# Side-chain swaps in a minibinder against a ubiquinone biosynthesis O-methyltransferase

The target was the ubiquinone biosynthesis O-methyltransferase of *Xanthomonas campestris* pv. *campestris*. Its site was a largely hydrophobic helical stretch and the neighboring loops.

Target sequence: MNPNPQSTSSNFHQTELDKFAALANRWWDADGPQKPLHALNPVRLDYVAARVALPGARVLDVGCGGGLLSEAMARLGAQVTAIDLAPELVKVARLHSLESSVQVDYRVQSVEDLAAEQPGSFDAVTCMEMLEHVPDPLAIIRACASLLKPGGTLFLSTLNRTPAAFALAVVGAEYIARLLPKGTHHYKDFIKPSELAAWLRTAELQLQDVSGMLYEPWRNRARLSSRTEVNYLACAVKP

Starting binder: SRKELIKKLFFKKFKEYAEEQGLSEEEFEEAAEIFADILLEGYGERYEKLSDEEFEKLIDEMYEKWKKENN

Computed backbone of the complex, before any changes:
Amino acid sequence: MNPNPQSTSSNFHQTELDKFAALANRWWDADGPQKPLHALNPVRLDYVAARVALPGARVLDVGCGGGLLSEAMARLGAQVTAIDLAPELVKVARLHSLESSVQVDYRVQSVEDLAAEQPGSFDAVTCMEMLEHVPDPLAIIRACASLLKPGGTLFLSTLNRTPAAFALAVVGAEYIARLLPKGTHHYKDFIKPSELAAWLRTAELQLQDVSGMLYEPWRNRARLSSRTEVNYLACAVKP
Amino acid sequence: SRKELIKKLFFKKFKEYAEEQGLSEEEFEEAAEIFADILLEGYGERYEKLSDEEFEKLIDEMYEKWKKENN
Repeated sequence: MNPNPQSTSSNFHQTELDKFAALANRWWDADGPQKPLHALNPVRLDYVAARVALPGARVLDVGCGGGLLSEAMARLGAQVTAIDLAPELVKVARLHSLESSVQVDYRVQSVEDLAAEQPGSFDAVTCMEMLEHVPDPLAIIRACASLLKPGGTLFLSTLNRTPAAFALAVVGAEYIARLLPKGTHHYKDFIKPSELAAWLRTAELQLQDVSGMLYEPWRNRARLSSRTEVNYLACAVKP
Repeated sequence: SRKELIKKLFFKKFKEYAEEQGLSEEEFEEAAEIFADILLEGYGERYEKLSDEEFEKLIDEMYEKWKKENN
């Protein structure tokens, strides 16, 4: 029996909105499933802010997820465009930005498509915890490079391919390392700093820094470190 | 020692995965050492009260959760 279509459509629409509101609340709960990302976010923000004058800057956040870094940069005055291929994450990010009254231009879009639209448009590009999940990291880096203005800076973070990172991938399934996003974490796809440096050179970017991040789960705190064996931040400048 | 038990269990549970991911035998041994240190540093007092049998059950539970999340 096909009952009242408007009634069914209305109920589906309301249920869909309730679903994404619940997902947004869980994502943005600092004690929820994304707890390590919340702890890492200030470290990532400080790393970017130390190297780019964010007020008034045009910034692209590639692989923005639910919007934690994007909103943080926008609160410091950056004009943020944020992209992710996961439509549900972009919906989470948009919904939260309405509640927080923070302006971010969120899009469901690939970085390659955006590079075709807006070459040379950004003062900075962030691409955090993304490269280990894509089949062609160099293609992503080239797209980011093409999106940067001359003198612009690309910021990256990823997982190193070391025994320490392997051990943490295993322990993280229990409680420490929600540092490693849930899903297919293939150790062979982790990226050594030497591999990243080679890709940056191929994309004609100049590597400026590599800094490790340490996460202390018993304190739910993260900080920068010279130790890069698990995960690390990097920045590179487009000449 | 408890550390040696943890390393033995790690070797047993994760050998196939380590081979699939391309860890050398030396790298896998180093990973086992680090895994044991993380567990003992983070949970040492709690785990000191467990018998070896109870502790082995705890590690089995961690492995099964890992398997579900990574399959």

The binder had 71 residues in three helices, so every three-digit position below belongs to the target. It initially covered nonpolar target residues such as P163, F166, V170 and V171, and made polar contacts with E174 and the backbone of H185, Y187 and K188. All structures and outcomes described here were computed, not measured.

## Q21E

Binder Q21, in the first helix, lay against target H186 and Y187 and hydrogen-bonded to the backbone of Y187 and K188. The predicted grip of the Q21E variant neither tightened nor loosened.

In a shifted pose, glutamate bonded to H186 and the Y187 backbone but no longer to K188, perhaps an even trade. The starting sequence remained the working design.

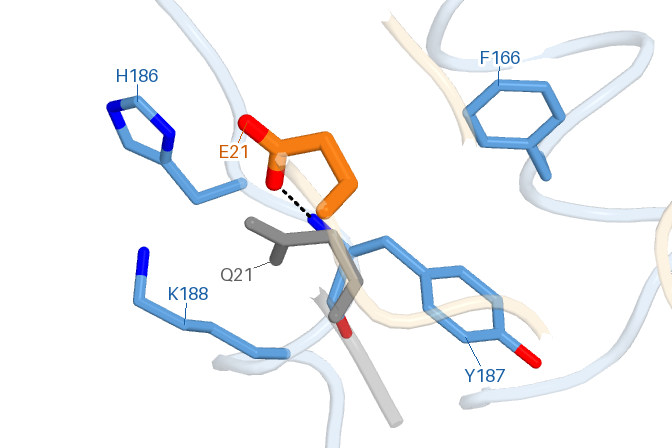
Q21E, with the old side chain in gray, the new one in orange, and target F166, H186, Y187 and K188 in blue. Dashes in these pictures mark polar contacts in a single prediction; the text counts only contacts that most of the models share.

## Q21E/M62F/W66Y

Q21E returned with two swaps in the third helix, where M62 had touched target E174 and W66 had covered V170 and A173. With Q21E/M62F/W66Y, the binder was predicted to rank above the working design, and replaced it.

F62 reached V171, Y66 settled on A169 and V170, and E21 bonded to H186 while keeping both backbone bonds. Binder I38 and Y43 also gained target W218. A better fit along the hydrophobic helix may explain the gain, though no single swap could be credited.

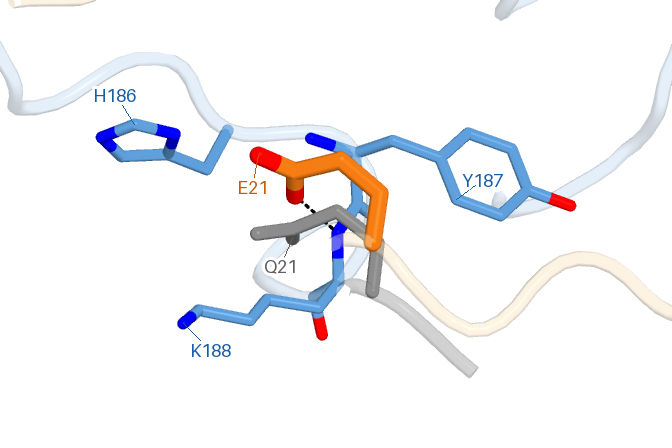
Q21E beside target H186, Y187 and K188.

## E69L

Near the end of the third helix, binder E69 touched target A177 and made a backbone hydrogen bond to H185. E69L improved predicted binding and was kept.

Leucine nestled among A173, I176, A177 and H185, and its backbone bonded to that of G183. Binder N70 gained a bond to H186. This mostly nonpolar patch probably suited leucine better than a carboxylate, which is costly to remove from water.

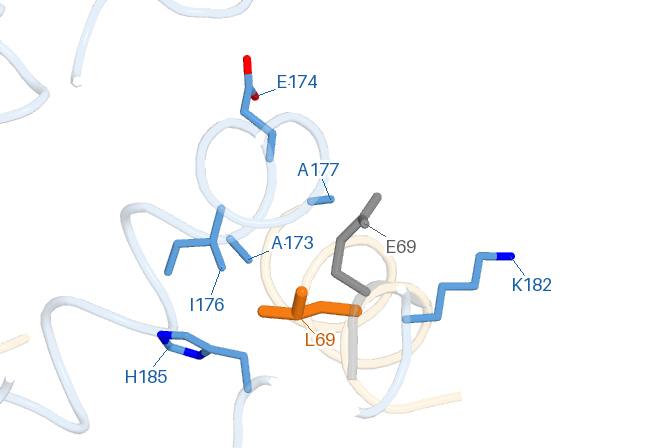
E69L among target A173, I176, A177 and H185.

## Y66W

Y66W restored the original tryptophan where binder Y66 contacted target A169, V170 and A173. The modelled grip loosened, so tyrosine stayed.

Tryptophan touched the same residues, but binder F10 and F62 lost V170, and N70 lost its bond to H186. Despite new contacts from binder Y17, the larger ring may have disturbed its neighbors' packing.

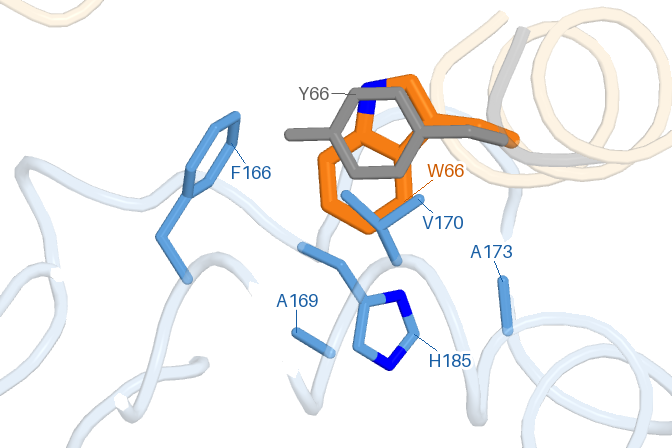
Y66W near target A169, V170 and A173.

## A18K

Binder A18, in the first helix, only grazed target F166. With A18K, the binder was expected to rank alongside the working design, which stood unchanged.

Lysine found no lasting partner on the target. It may have pointed into solvent, where a charge would matter little.

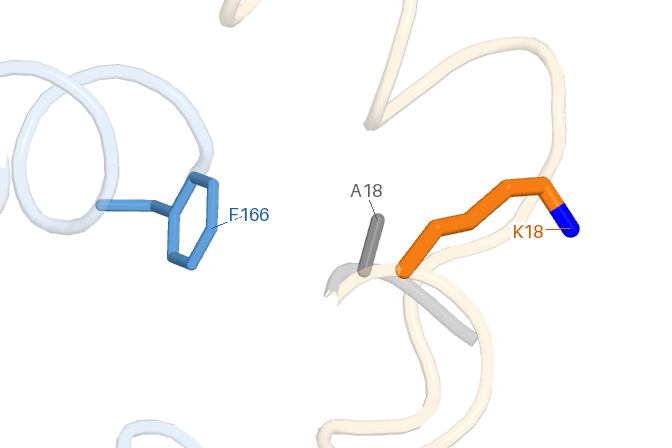
A18K near target F166.

## Y17I/E41N/F55L

These swaps changed one residue in each binder helix, none then in steady contact with the target. Y17I/E41N/F55L had no clear effect on predicted binding and was set aside.

I17 reached target F166, while N41 and L55 stayed off the interface. A neutral group like this could mean either that each swap was neutral or that small effects cancelled.

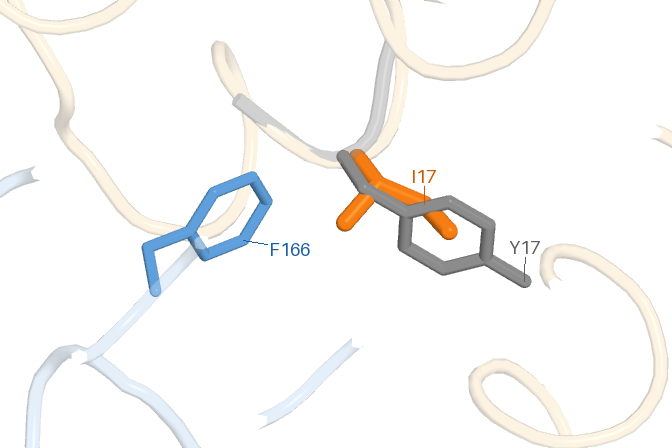
Y17I beside target F166.

## F14M/E21H/Y43F

Binder F14 rested on target V170, E21 bonded to the backbone of Y187 and K188, and Y43 touched V171 and W218. The computed grip of the F14M/E21H/Y43F variant loosened greatly, and it was dropped.

The pose shifted. M14 still met V170, but H21 lost the K188 bond and F43 had no stable contact. Weakening several anchors together probably did the damage, in unknown shares.

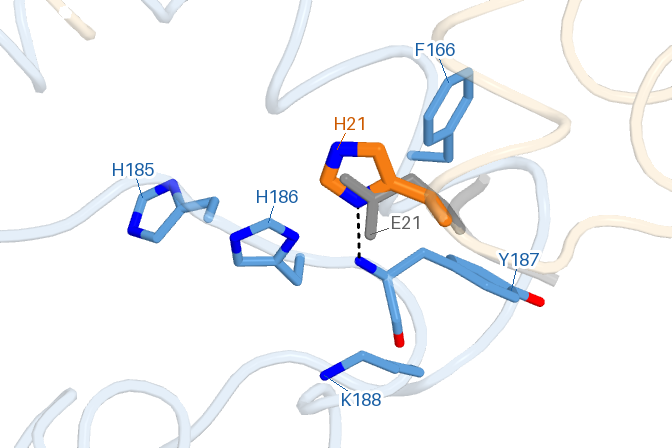
E21H with target H185, H186, Y187 and K188.

## L23M

Binder L23, in the loop after the first helix, leaned on target F166 and Y187. With L23M, predicted binding ranked level with the working design, so leucine stayed.

Methionine kept both contacts, suggesting that a similarly sized nonpolar chain could do the same job.

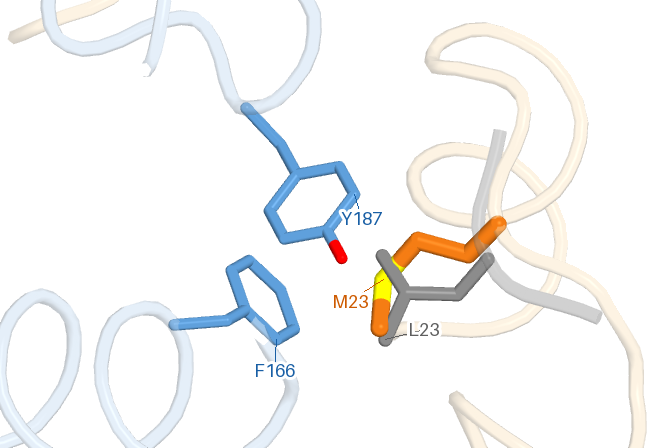
L23M beside target F166 and Y187.

## L23Y/I34L/I38F

Here L23 changed along with two residues of the second helix: I34, which touched target P163, A164 and A167, and I38, which touched L168, V171 and W218. L23Y/I34L/I38F sharply weakened predicted binding and was discarded.

The binder could not be placed reliably, so contacts offered no explanation. Crowding by two new rings was one possibility.

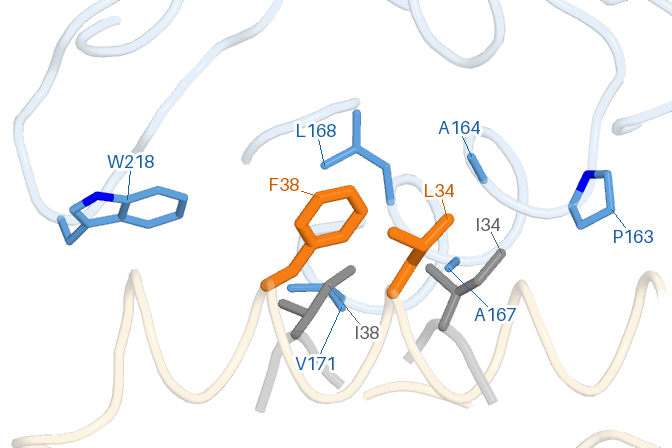
I38F and I34L with target P163, A164, A167, L168, V171 and W218.

## I38W

This design changed only binder I38, which lay against target L168, V171 and W218. The I38W variant was predicted to grip more loosely and was not kept.

Tryptophan spread across L168, G172, Y175, P217 and W218, but the pose moved, and binder F10, F14 and F35 all left V170. The bulky ring seemed to gain its local contacts at the expense of central packing.

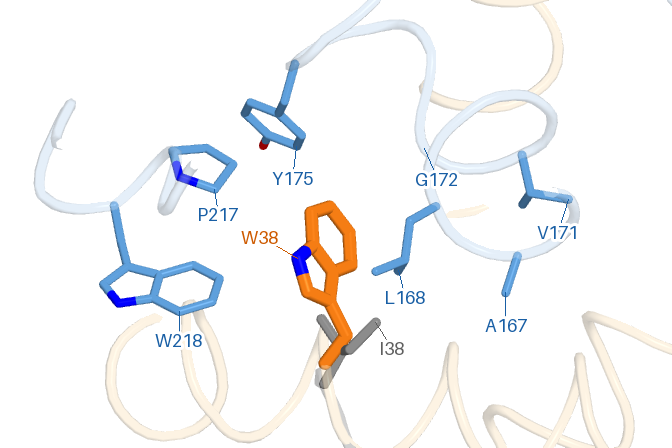
I38W among target L168, V171, Y175, P217 and W218.

## Y17L/E21Q/F62M

Binder Y17 had no steady partner, E21 held the backbone of target Y187 and K188, and F62 covered V170 and V171. With Y17L/E21Q/F62M, the binder ranked below the working design in the predictions and was rejected.

Q21 retained backbone bonds, but neither L17 nor M62 engaged the target. Losing the F62 ring was a plausible cause, though it was not tested alone.

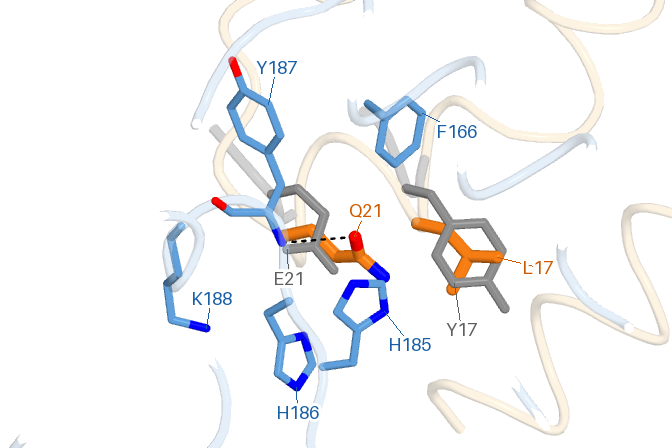
E21Q and Y17L near target F166, H186, Y187 and K188.

## E27V/A31H/K65M

Binder E27 and A31, in the second helix, touched target P163, while K65 formed a salt bridge with E174. E27V/A31H/K65M greatly weakened computed binding and was abandoned.

No trustworthy pose emerged, leaving the cause uncertain. Methionine could not have kept the salt bridge, and histidine may have been too large for alanine's place.

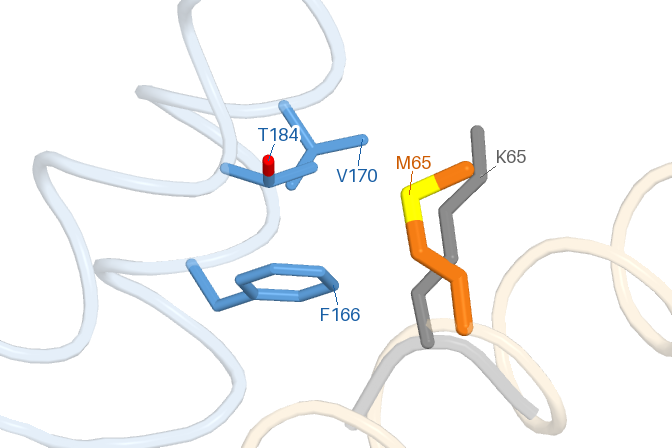
K65M, with the old binder laid onto the new pose, near target F166, V170 and T184.

## Y17I

Binder Y17, still without a steady target contact, was now swapped alone. The predicted grip of the Y17I variant tightened slightly, and it became the working design.

I17 met target F166, as did binder Y66, while F28 lost that contact. Nonpolar packing on the ring probably helped a little, a benefit that E41N/F55L may have masked earlier.

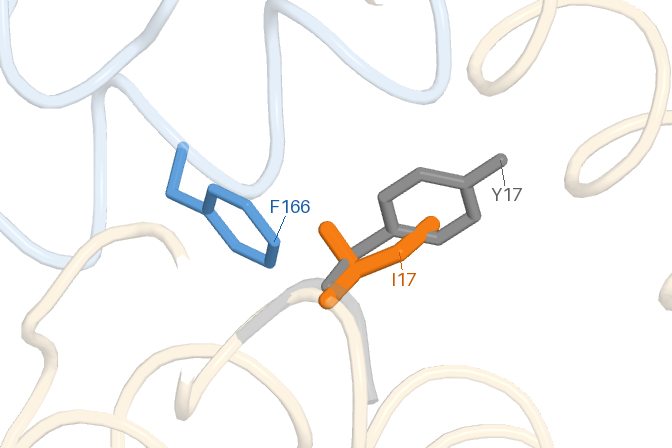
Y17I next to target F166.

## F10I/G42V/K65L

Binder F10 covered target F166 and V170, G42 brushed W218, and K65 paired with E174. With F10I/G42V/K65L, the binder was predicted to rank far below the working design, which was retained.

V42 reached Y175 and W218, and L65 lay against A173, E174 and A177. However, I10 lost its hold, the salt bridge vanished, and binder I38 and Y43 left W218. Together, these losses apparently outweighed the new packing.

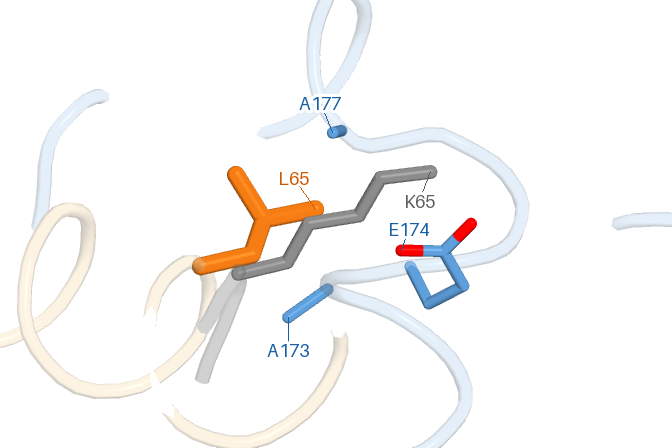
K65L beside target A173, E174 and A177.

## Y17I/Q21E/M62F/W66Y/E69L

The best design carried these five swaps and was predicted to bind far better than the start, with a confidently modelled interface.

Final binder: SRKELIKKLFFKKFKEIAEEEGLSEEEFEEAAEIFADILLEGYGERYEKLSDEEFEKLIDEFYEKYKKLNN

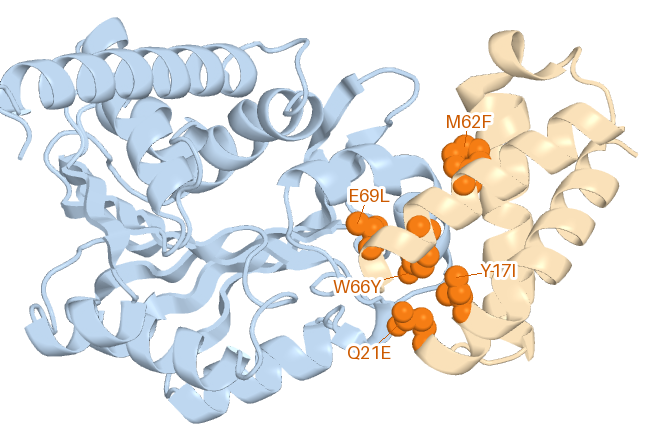
The final complex, with the target in pale blue, the binder in pale orange, and side chains that differ from the start as orange spheres.

## What this target wanted from a binder

The predictions favored aromatic cover over target F166, V170 and V171, supplied by binder F10, F14, F35, Y43, F62 and Y66. Medium-sized nonpolar chains completed the surface: isoleucine at 17, 34 and 38, leucine or methionine at 23, and leucine rather than glutamate at 69.

The favored polar anchors were E21, against the backbone of target Y187 and K188, and K65, opposite E174, although Q21E alone brought no gain.

The predictions argued against tryptophan at 38 or 66, where extra bulk cost other residues their contact with target V170. Removing the charge at 65, enlarging A31, or replacing F10, Y43 or F62 also looked risky, though that evidence came only from combined swaps.